The target was a tetrapod galectin, a member of a family of β-galactoside-binding proteins. Its site consisted mainly of β-strands near the two ends of the chain, with aromatic and aliphatic side chains among charged ones.

Target sequence: MSKFEVRDLDIHKGQTMKIKGQIAGHAQGFSINLGKSSSDLGLHFNPRLNDSVIVCNSKKGDSWGSEERHNHMSFHKGSDIKFSVQLHGDKFEVKLPDGHEISFPNRHGYDKITYMSVEGDFKVTSFKYD

Starting antibody Fv: VH: QVQLQESGPGLVKPSETLSLTCTVSGFPVSGADWHWVRQAPGKGLEWLGVILERGAKIYNTPFTSRLTISVDTSKNQFSLKLSSVTAADTAVYYCARDEEDALAHWGQGTLVTVSS VL: EIVLTQSPDFQSVTPKEKVTITCRASQSVGSELHWYQQKPDQSPKLLIKHAKERDSGIPSRFSGSGSGTDFTLTINSLEAEDAATYYCQQGMLFELTFGQGTKLEIK

All structures and binding outcomes here were predicted by a model rather than measured. Residues are numbered sequentially along each chain, without an antibody numbering scheme.

In the starting model, heavy-chain CDR-H2 lay against target F4, V6 to L9, F127 and Y129, while light-chain CDR-L3 met target F4, K123, T125 and F127. Each step made one mutation in the incumbent, the best design so far, and was compared with it.

In step 1, heavy-chain R54Y was predicted to be strongly deleterious. The arginine had rested against target Y129 and hydrogen-bonded to its backbone, whereas the tyrosine variant could not be placed on the target with confidence. A rigid ring probably could not reproduce the reach of a flexible chain with a donor at its tip. The starting design remained the incumbent.

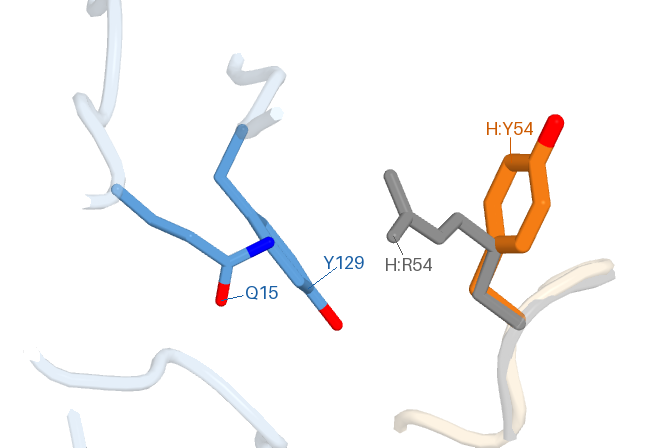
Heavy-chain R54Y laid onto the earlier pose, with the old side chain in gray, the new one in orange, and target Q15 and Y129 in blue. These views use one predicted model apiece and draw its polar contacts as dashes; only those that persist from model to model count as bonds in the text.

Step 2, heavy-chain R54K, ranked better and became the incumbent. Lysine kept both the packing against target Y129 and the hydrogen bond to its backbone. Like arginine, it offered a flexible stalk ending in a positively charged donor. Its smaller tip may have fitted more easily, though the unchanged contacts did not explain the gain.

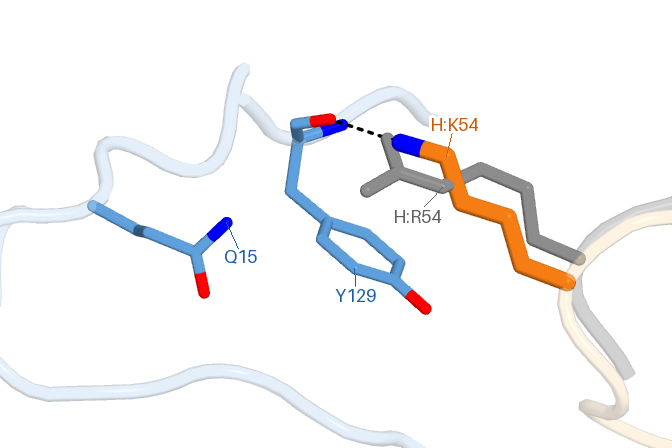
Heavy-chain R54K beside target Q15 and Y129.

Heavy-chain G55A, in step 3, was a predicted loss and was dropped. Both residues only grazed target D8, so the contacts offered no cause. Glycine can adopt backbone angles that alanine disfavors, and the CDR-H2 loop may have needed that freedom.

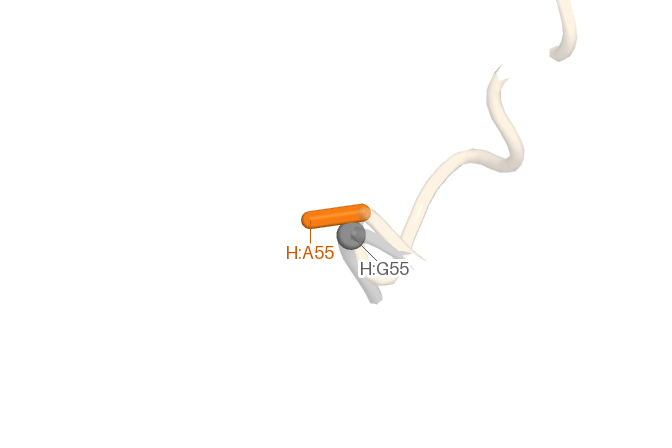
Heavy-chain G55A, with no target residue near enough to be drawn.

Step 4 introduced heavy-chain A56I, which ranked far worse. Alanine had sat against target L9, and with isoleucine the model found no reliable binding arrangement. Although leucine is a natural partner for a hydrophobic group, there was probably too little room for a larger, branched side chain. Alanine stayed.

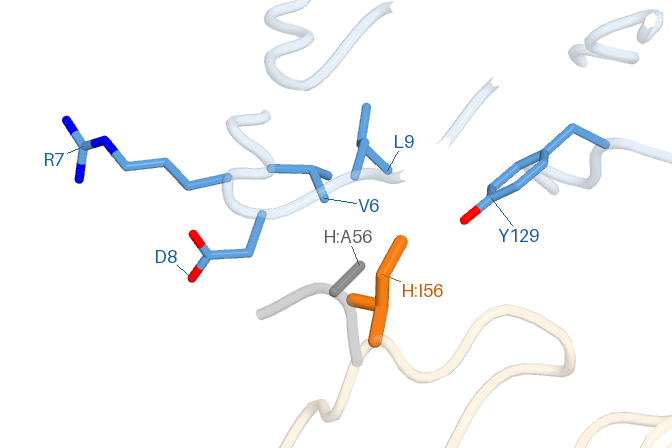
Heavy-chain A56I among target V6, R7, D8, L9 and Y129.

In step 5, heavy-chain K54I was predicted to be severely damaging and was discarded. The variant had no dependable pose. Isoleucine is shorter than lysine and has no side-chain donor, so it could not have supplied the same hydrogen bond to the backbone of target Y129. Hydrophobic bulk alone appeared insufficient.

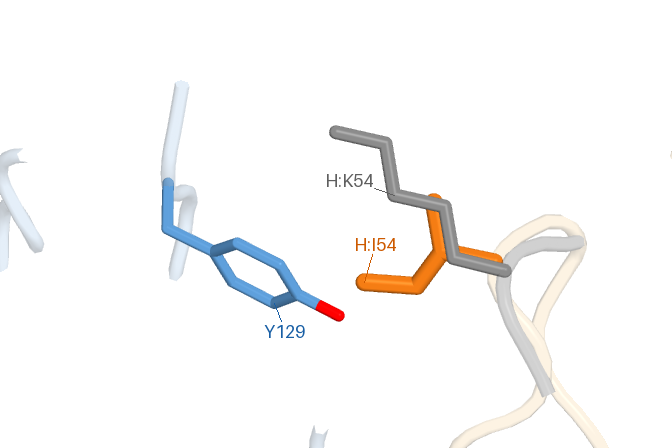
Heavy-chain K54I laid onto the earlier pose, next to target Y129.

Step 6, heavy-chain K57Y, gave a large predicted loss. This lysine had made a backbone-to-backbone hydrogen bond with target R7 and a salt bridge with target D8, but the variant's placement was uncertain. Tyrosine could in principle keep the backbone bond, which suggested that the missing charge or the bulky ring was responsible. Lysine was retained.

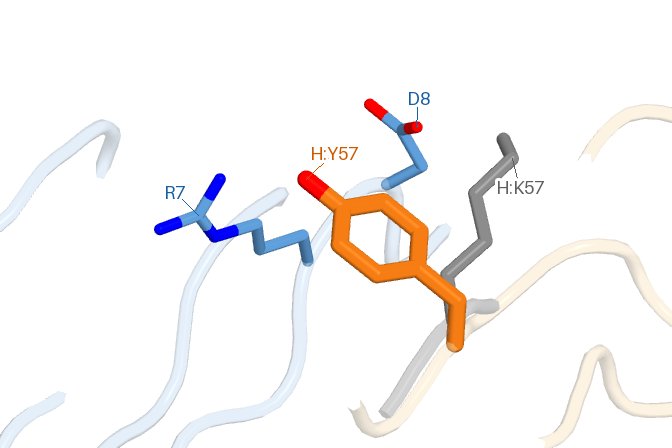
Heavy-chain K57Y laid onto the earlier pose, near target R7 and D8.

Heavy-chain I58T ranked worse in step 7 and was not kept. Isoleucine had spanned target F4 and V6, while threonine reached only F4. Both side chains are β-branched, but threonine is smaller and partly polar, and it probably covered this hydrophobic patch less well.

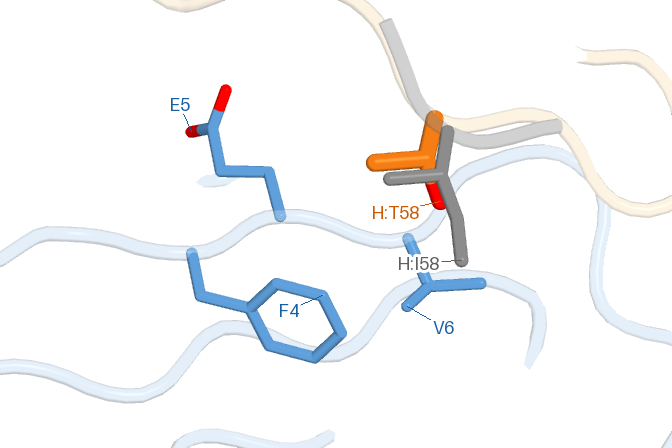
Heavy-chain I58T with target F4, E5 and V6.

In step 8, heavy-chain Y59D was predicted to be deleterious. Tyrosine had only brushed target R7, and aspartate formed a salt bridge with it. The new ion pair may not have repaid the cost of stripping water from the charges, or the ring may have helped support the loop. The incumbent kept its tyrosine.

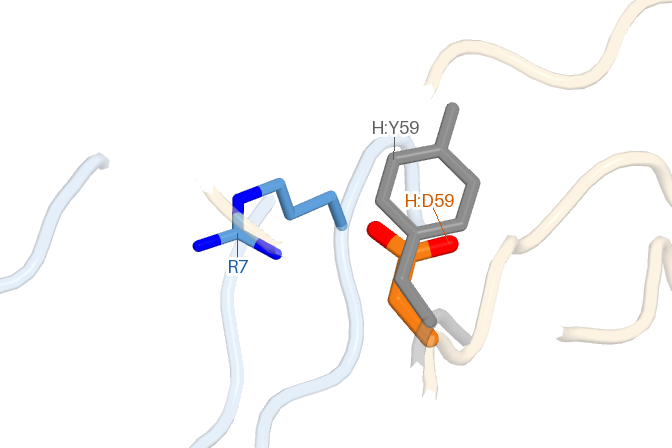
Heavy-chain Y59D beside target R7.

Step 9, light-chain E95V, ranked worse and was set aside. Valine touched target F4 just as glutamate had, but the neighboring contacts changed. Light-chain F94 lost its packing against target F4 and F127, while light-chain L93 gained contact with target V124. The loss plausibly came from disturbing that aromatic cluster. The glutamate's salt bridge to target K123, seen in the starting model, was already absent from the incumbent.

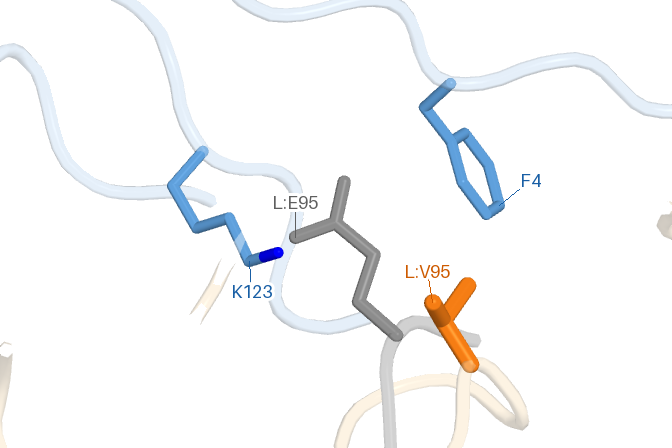
Light-chain E95V with target F4 and K123.

Heavy-chain K54F, in step 10, ranked far worse, so lysine stayed. No trustworthy complex emerged. The phenylalanine ring might have been expected to suit target Y129, but it lacked both the charge and the donor for that residue's backbone. Together with the tyrosine and isoleucine variants, this pointed to a need for a long, flexible, cationic side chain.

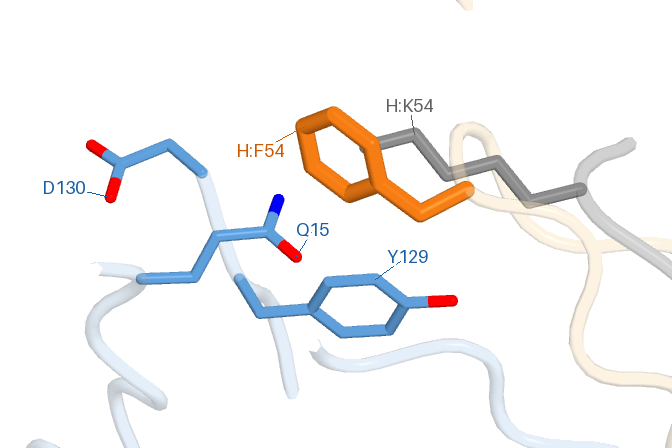
Heavy-chain K54F near target Q15, Y129 and D130.

In step 11, light-chain S28G was predicted to be neutral, leaving the incumbent unchanged. Serine and glycine alike made only marginal contact with target Q22. The hydroxyl at this peripheral CDR-L1 position apparently contributed little.

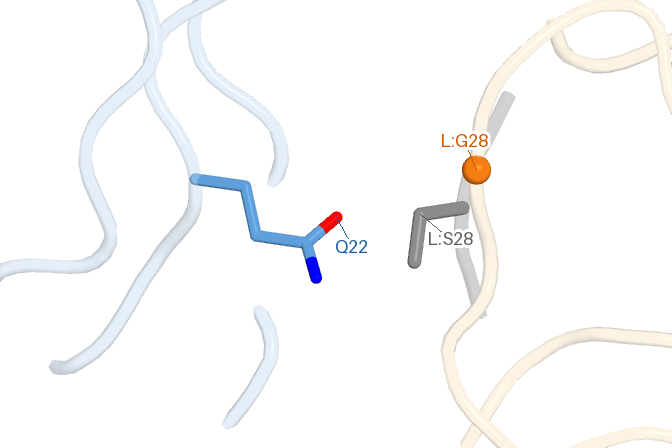
Light-chain S28G beside target Q22.

Step 12, light-chain F94Y, was predicted to be tolerated, ranking about level with the incumbent. Phenylalanine had contacted target F4 and the stretch from V124 to F127. Tyrosine kept all of these except T125 and added a hydrogen bond to the backbone of target F127. Nearby, light-chain L93 replaced light-chain I2 against target K123. The gains and losses may have cancelled, and phenylalanine was retained.

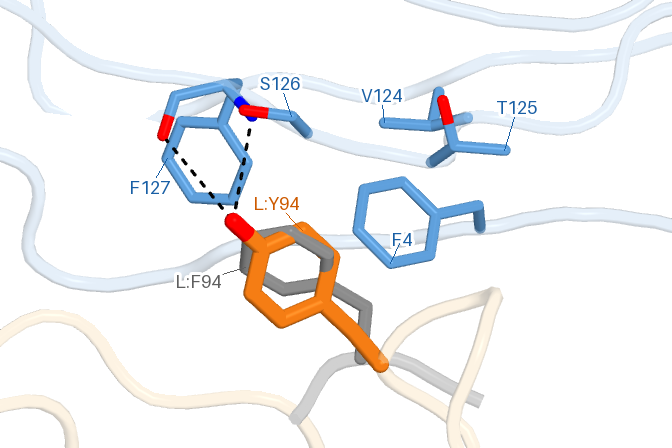
Light-chain F94Y against target F4, V124, T125, S126 and F127.

Light-chain L93T, in step 13, was predicted to be beneficial and was carried forward. Leucine had made no consistent contact with the target, whereas threonine settled against target K123. A small polar residue probably suited this charged edge better than an unengaged hydrophobic one, and its branching may also have influenced the loop's shape.

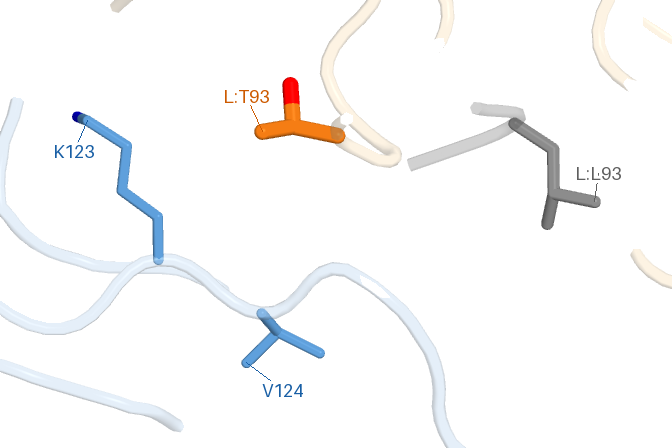
Light-chain L93T near target K123 and V124, with the old binder laid onto the new pose.

In step 14, light-chain M92L gave a predicted gain and entered the incumbent. Both residues lay against target T125, so the contacts did not distinguish them. Leucine has fewer rotatable bonds than methionine and may have provided similar packing at a smaller cost in flexibility.

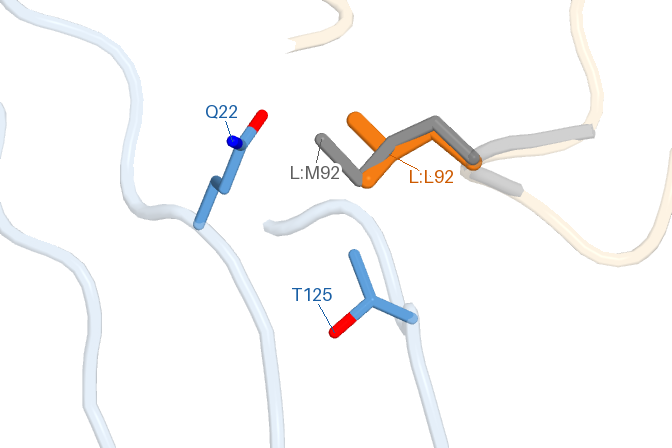
Light-chain M92L with target Q22 and T125.

The best design overall combined heavy-chain R54K with light-chain M92L/L93T. It ranked far better than the start, and its interface was predicted with confidence.

Final design: VH: QVQLQESGPGLVKPSETLSLTCTVSGFPVSGADWHWVRQAPGKGLEWLGVILEKGAKIYNTPFTSRLTISVDTSKNQFSLKLSSVTAADTAVYYCARDEEDALAHWGQGTLVTVSS VL: EIVLTQSPDFQSVTPKEKVTITCRASQSVGSELHWYQQKPDQSPKLLIKHAKERDSGIPSRFSGSGSGTDFTLTINSLEAEDAATYYCQQGLTFELTFGQGTKLEIK

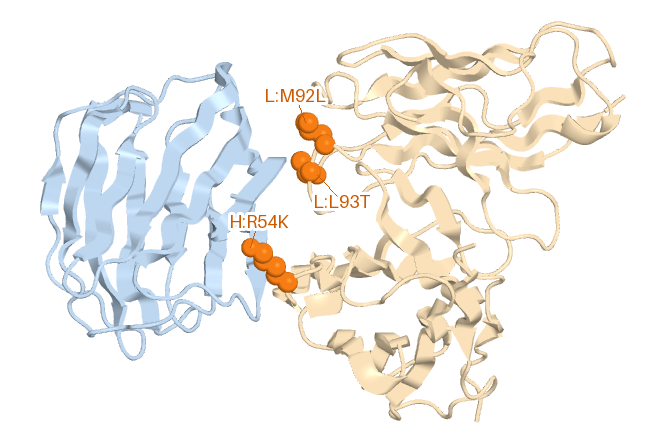
The whole final complex, with the target in pale blue, the binder in pale orange, and side chains that differ from the start as orange spheres.

The predictions favored an interface carried by CDR-H2 and CDR-L3. Heavy-chain position 54 called for a flexible cationic donor, preferably lysine, at target Y129, and heavy-chain position 57 for a lysine pairing with target D8 while its backbone bonded to target R7. Between them, heavy-chain G55 and A56 were best left small. Heavy-chain I58 supplied hydrophobic cover for target F4 and V6, and heavy-chain Y59 rested against target R7 in the final model. Heavy-chain L52 contacted target F127 but was never varied.

In CDR-L3, the predictions favored leucine at light-chain position 92 against target T125, and accepted either phenylalanine or tyrosine at light-chain position 94 against target F4 and F127, with light-chain E95 alongside. Threonine was preferred at light-chain position 93, although its contact with target K123 did not persist in the final model. The changes to avoid were aromatic or branched hydrophobic residues at heavy-chain 54, added bulk at heavy-chain 55 or 56, tyrosine at heavy-chain 57, smaller polar residues at heavy-chain 58 or 59, and valine at light-chain 95. An added salt bridge or hydrogen bond did not by itself ensure a predicted gain.